A minibinder for a DUF4864 domain-containing protein

The target is a DUF4864 domain-containing protein from Planktotalea.

Target sequence: MFIRFIATLTLLLTLSFSGVANAQDSAKPQITGTIQNQFDAFSTDDFEKAFTYASPFIKQLFGTHQNFGVMVSRSYPMVHRAEDVRFLELRTIAGSLYQKVQVRDANGQIHFLDYQMIQGENGWKINGVQLVKASGLSA

Starting binder sequence: SDKEEIEKLIEQFKKRFTKILAKIIKEYKEEKKKSKNPEEVKRIYRNKISHYTPIYKQIMSRLKALL

Predicted complex (target, then binder):
């Protein structure tokens, strides 16, 4: 008789944990939406709109959306004309959120980008983009 | 020329980062004077500078590579 009650309790515990999302997972749709909106703005050279997704720090560094557009179009062609965008893992590192992104450039070459995300007054903002190596795993 | 445009952008970028750092240091000094825990204030502002500096350096490196 005691064995049957133990089995019922175990089943309830497994169901309770399968659907729980942490705060990081609940933020991911907003973070990836912001990054995708900036890619879309870049694809039509709408640098004014693209600059609205940048953090206050990035805005202060460049001063104008024209300066930002020169940097992106000349230094980040894989961001300026990103294709086949894939959103990979979202991680917290030293209290900051980093969204890894895979893109294909106009030459068909794959790039991995690490987007540092901060929460601003008007949604998530892009504070930095770093080119990174693939995860380092062979085939 | 294209090179001259990039050189102007690099120079503006340096000047703006220097101003950002100067503002952070000024804020640090003001908050340290007001705080009952100045070592915590020091750590907060050190972390803020260490957060921004790699982003600046990577962008600067990519801009310089266009020259």

All structures here are predicted, and every judgment of binding is computed from their interfaces rather than measured.

The first design swaps L to R at position 9 of the binder, and it ranks worse than the start. The leucine, in the first helix, rests against target N67 and V70. Arginine still meets V70 and forms a hydrogen bond to N67, but binder Q12 loses its own bond to that residue. The site probably suits a compact nonpolar side chain better, and leucine stays.

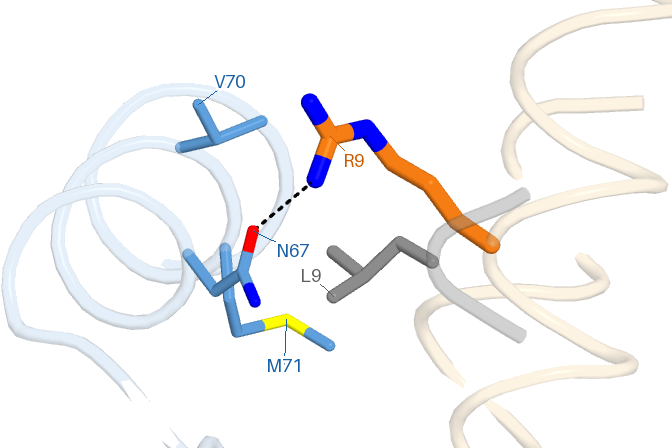
L to R at position 9, with the old side chain gray, the new one orange, and target N67, V70 and M71 blue. The close-ups each come from a single predicted structure, whose polar contacts are dashed; the text counts only contacts that most of the models share.

Swapping L to E at position 66 leaves predicted affinity about the same. This leucine, near the end of the second helix, lies against target R74 and S75. Glutamate could in principle pair with the arginine, but it only grazes both residues. The starting design is retained.

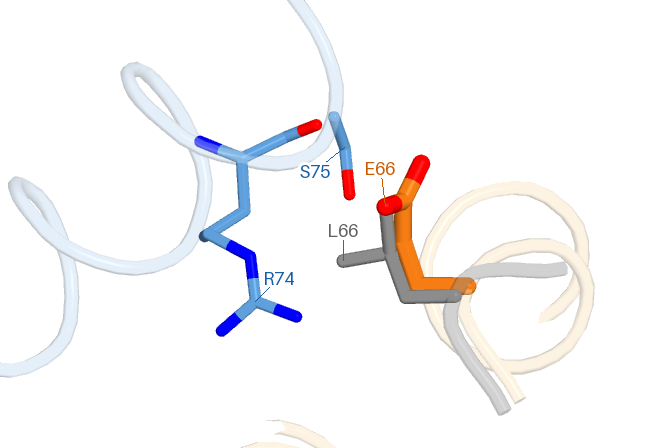
L to E at position 66, beside target R74 and S75.

With R to N at position 16, the binder is more likely to bind, by the model. Arginine stretches along target L61, F62 and G63. The shorter asparagine keeps contact with L61 and hydrogen bonds to the backbone of target Q60 and L61, which suggests that its amide suits this exposed main chain. This becomes the best design so far.

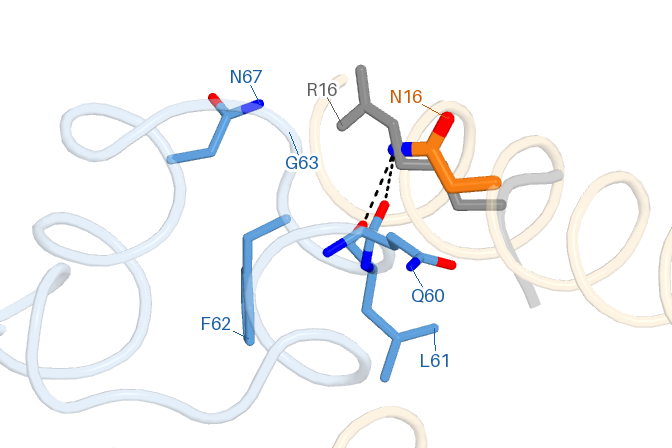
R to N at position 16, with target Q60, L61, F62 and G63.

The next design combines N to T at position 16, I to V at position 20 and L to I at position 63. Predicted affinity falls sharply. Threonine touches target Q60 and L61 without the backbone hydrogen bonds. Valine keeps target F57 but no longer reaches Q60 or L61, while position 63 still meets target M71. A looser hold around L61 may explain the fall, though no single swap can be blamed. None is kept.

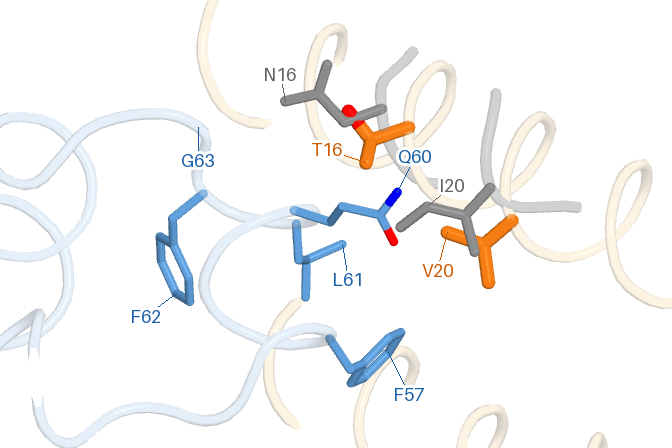
N to T at position 16 and I to V at position 20, near target F57, Q60 and L61.

On its own, N to V at position 16 is predicted to weaken binding. Valine sits against target Q60 and L61, but its side chain cannot hydrogen bond. Binder Q12 picks up backbone bonds to target L61 and F62, while binder L9 loses target V70 and binder I20 loses target L61. The new bonds apparently do not make up for the losses, so asparagine remains.

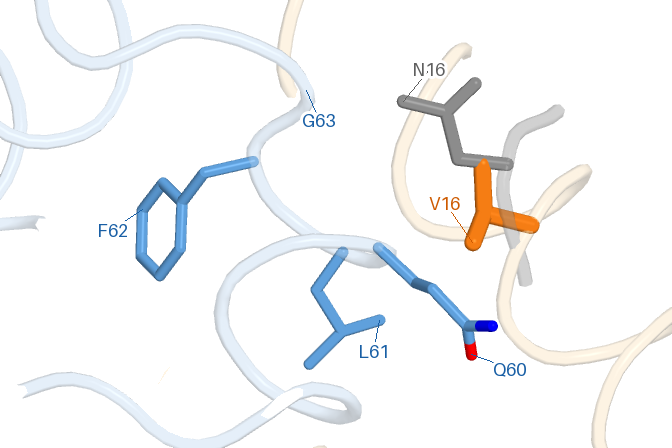
N to V at position 16, alongside target Q60, L61, F62 and G63.

With F to L at position 13, predicted affinity rises. Both side chains nestle against target L61 and F62, but the smaller one comes with added contacts elsewhere: binder I6 with target R74, binder L9 with target M71, and binder I55 with target G128. Leucine may let the helices settle more closely while keeping the patch nonpolar. The swap is carried forward.

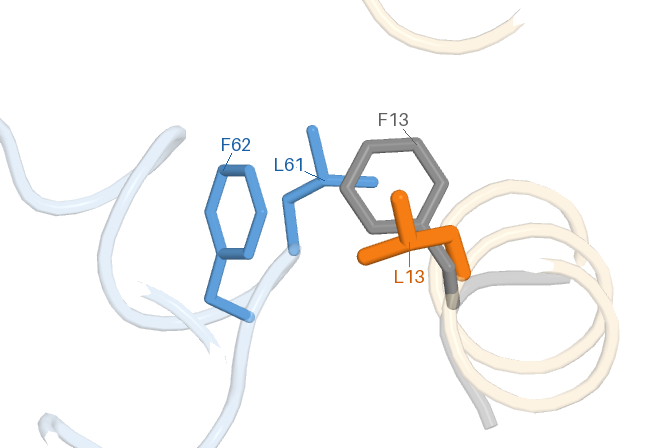
F to L at position 13, facing target L61 and F62.

A design with D to V at position 2 ranks about level with the best design so far. Aspartate forms a salt bridge with target R74, whereas valine simply leans on it. That charge pair seems dispensable, perhaps because exposed salt bridges must compete with water. The swap is not adopted.

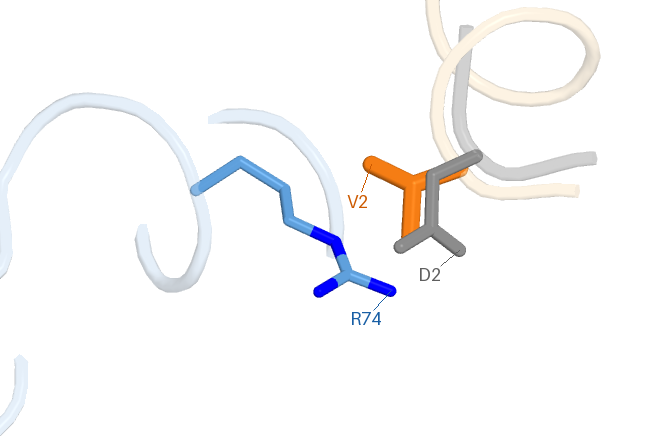
D to V at position 2, next to target R74.

Changing L to A at position 66 makes little difference to predicted binding. Leucine contacts target R74, and alanine only brushes R74 and S75. Since most of the side chain can go without penalty, it probably contributes little. The best design so far stands.

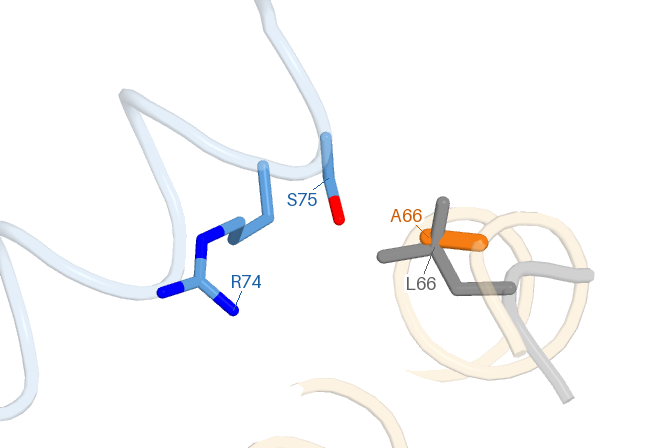
L to A at position 66, with target R74 and S75.

The swap of I to W at position 55 leaves the ranking essentially unchanged. Isoleucine, in the second helix, touches target F57 and G128. Tryptophan also reaches target I58, L61 and V129 and hydrogen bonds to the V129 backbone. Binder L63, however, loses target M71, so the local gain may be offset farther along the helix. Isoleucine is kept.

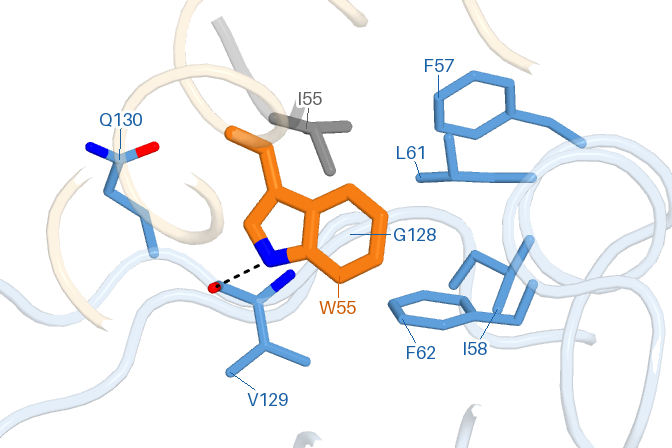
I to W at position 55, among target F57, I58, L61, G128 and V129.

Reversing a charge, R to E at position 62, leaves the binder about as likely to bind, by the model. Arginine lies against target S75 and Y76 and hydrogen bonds to the S75 backbone. Glutamate gives up that bond and contacts target M71 and Y76. A positive charge appears unnecessary here, but the swap is not retained.

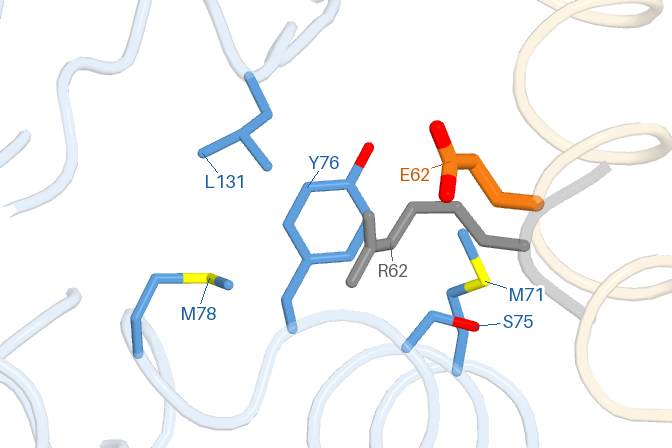
R to E at position 62, near target M71, S75 and Y76.

With R to L at position 62, predicted affinity holds steady. Leucine keeps only the contact with target Y76, whose ring is a reasonable partner for a nonpolar side chain. The lost hydrogen bond to target S75 again seems to matter little. Arginine stays in place.

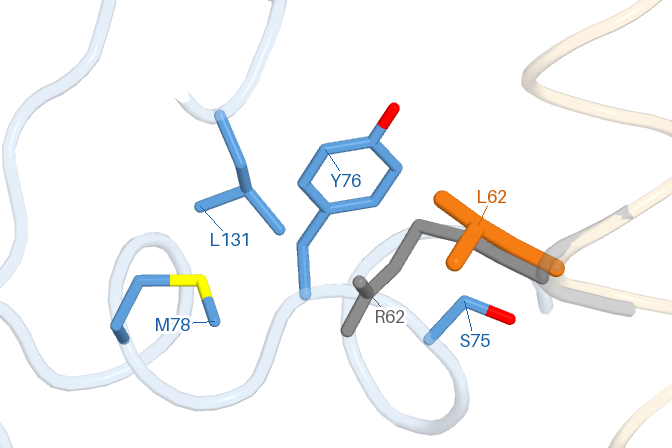
R to L at position 62, beside target S75 and Y76.

Next comes L to V at position 66, which ranks about the same as the best design so far. The contact of leucine with target R74 dwindles to a glancing approach to R74 and S75. This fits a position at the rim of the interface, and the swap is set aside.

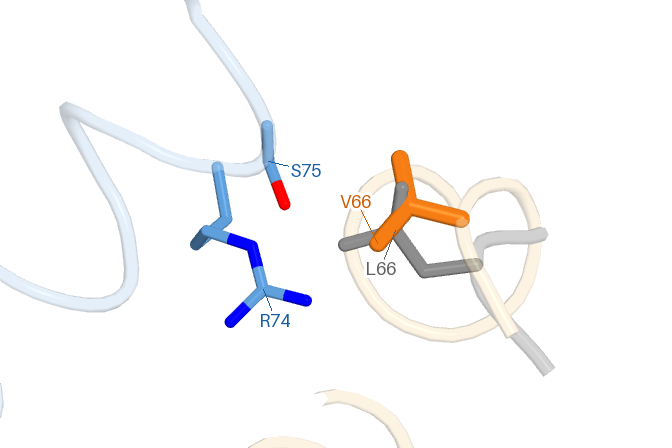
L to V at position 66, opposite target R74 and S75.

Swapping I to S at position 55 has no clear effect on predicted binding. Serine gives up the contact with target F57 and only skims the target stretch from N127 to Q130. Binder Y52 gains target N127, and the backbone of binder P54 hydrogen bonds to target Q130, so these neighbors may compensate. The swap is not carried forward.

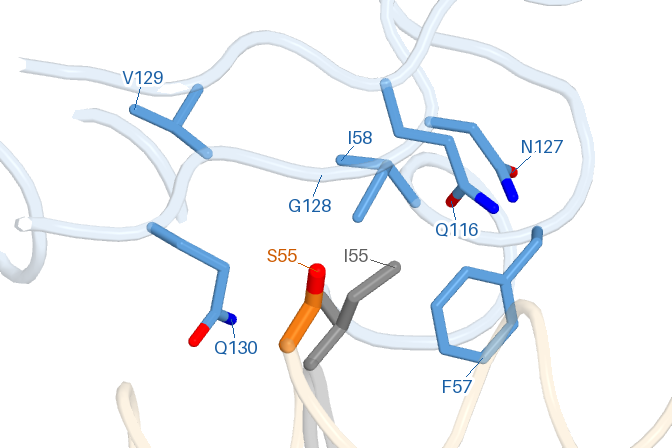
I to S at position 55, with target F57, N127, G128, V129 and Q130.

For L to M at position 63, the ranking hardly moves. Methionine rests on target M71 just as leucine does. The two side chains are nonpolar and similar in size, which probably makes them interchangeable here. The best design so far keeps its leucine.

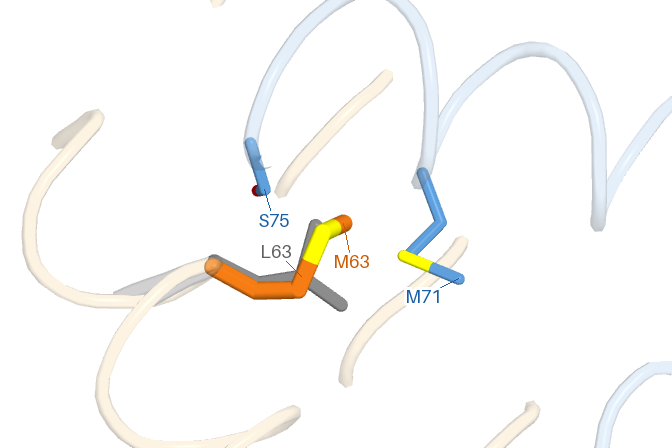
L to M at position 63, near target M71 and S75.

Another design joins D to V at position 2, Y to R at position 52 and Q to N at position 58. Together they are predicted to strengthen binding. Valine touches target R74 without the salt bridge, and arginine takes the place of tyrosine against target F57. At position 58, glutamine contacts target Q130 and bonds to the L131 backbone, whereas asparagine hydrogen bonds to target Y76 and the V129 backbone. Binder I59 also gains target M71. The position 2 swap is neutral alone and the others are not tried singly, so the credit belongs to the set. All three enter the best design so far.

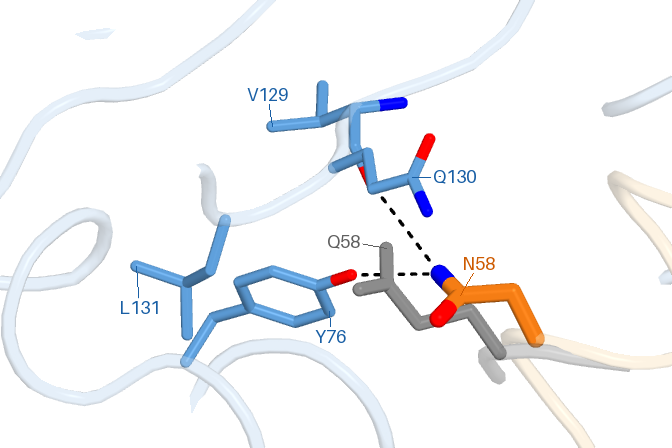
Q to N at position 58, with target Y76, V129, Q130 and L131.

Swapping N to V at position 58 leaves predicted affinity roughly where it is. Valine loses the hydrogen bonds to target Y76 and the V129 backbone, and it scarcely reaches Y76. That casts doubt on those bonds as the source of the preceding gain. Asparagine is retained.

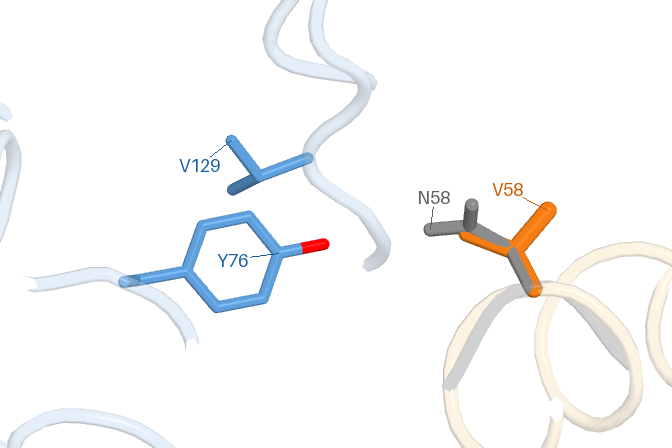
N to V at position 58, beside target Y76 and V129.

With L to W at position 63, the binder is less likely to bind, by the model. Tryptophan still meets target M71, but the first helix loses contacts: binder E5 with target V70, binder I6 with target R74, and binder L9 with target M71. The bulky ring may wedge that helix away from the target, so leucine stays.

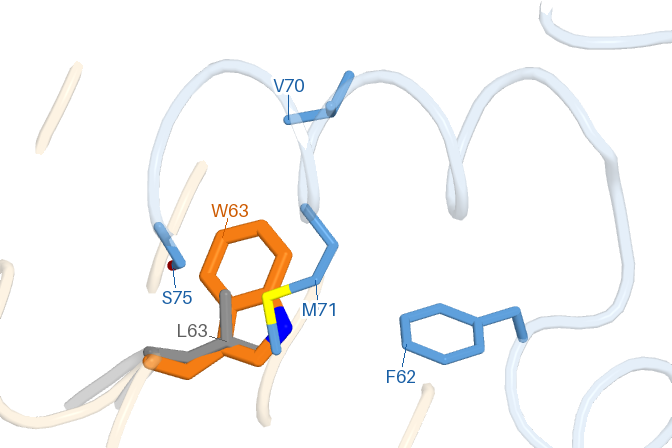
L to W at position 63, among target F62, V70, M71 and S75.

A design with R to A at position 62 ranks on a par with the best design so far. Arginine spans target M71, S75 and Y76 and bonds to the S75 backbone. Alanine keeps the Y76 contact and hydrogen bonds to S75 through its own backbone. A long side chain seems optional here, and the swap is not adopted.

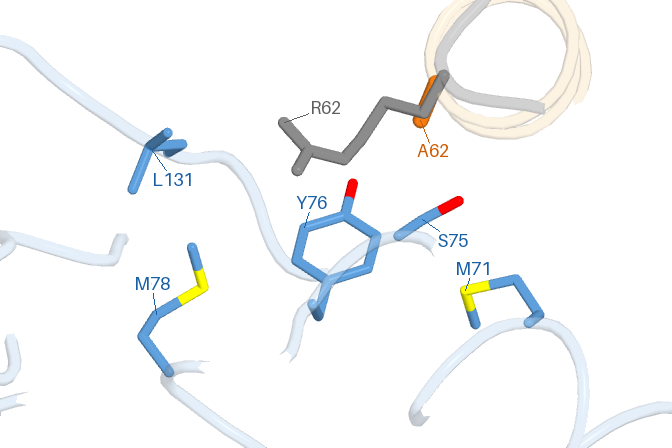
R to A at position 62, near target M71, S75 and Y76.

The swap of L to R at position 13 is predicted to weaken binding greatly. Leucine sits against target L61 and F62, but with arginine the model finds no reliable placement for the binder, so there are no new contacts to compare. Burying a charge against this nonpolar patch is a likely cause. The swap is discarded.

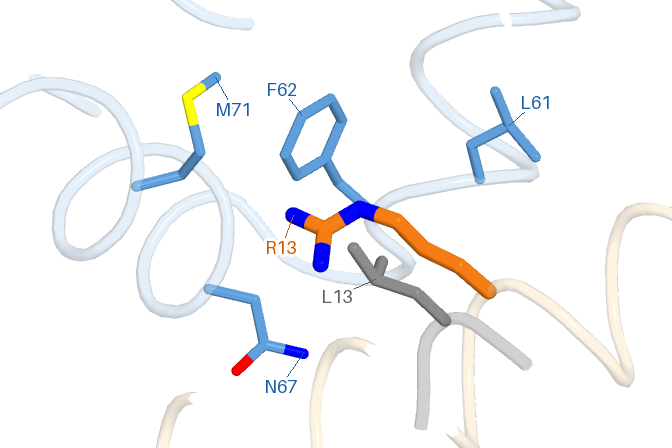
L to R at position 13, with target L61, F62, N67 and M71.

The best design overall carries D to V at position 2, F to L at position 13, R to N at position 16, Y to R at position 52 and Q to N at position 58. It ranks far better than the start, and its interface is predicted with confidence.

Final binder sequence: SVKEEIEKLIEQLKKNFTKILAKIIKEYKEEKKKSKNPEEVKRIYRNKISHRTPIYKNIMSRLKALL

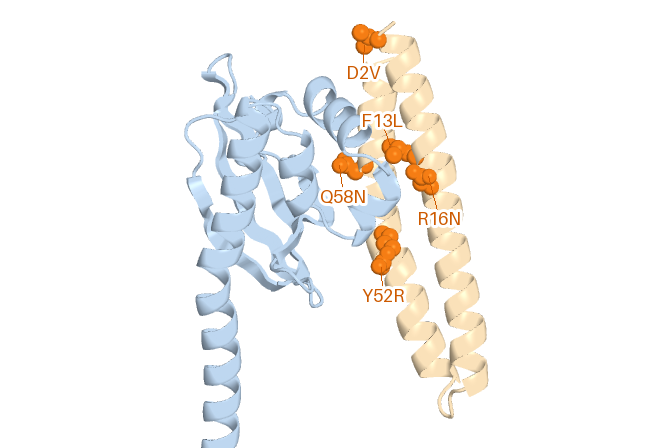
The final complex, with the target pale blue, the binder pale orange, and the side chains that differ from the start as orange spheres.

Against this target, the predictions favor a close nonpolar fit joined to hydrogen bonding with the target backbone. On the binder's first helix, they favor leucine at position 13 against target L61 and F62, leucine at position 9 against target N67, V70 and M71, and asparagine at position 16 to reach the backbone of target L61. Binder F17 and I20 cover target F57 and L61, though neither is tested alone. On the second helix, position 63 suits a medium nonpolar side chain, leucine or methionine, against target M71.

Binder positions 2, 55, 58, 62 and 66 tolerate quite different side chains, and the combination of V2, R52 and N58 is favored as a set. The predictions argue against arginine at position 9 and especially at position 13, valine at position 16, tryptophan at position 63, and the combination of T16, V20 and I63.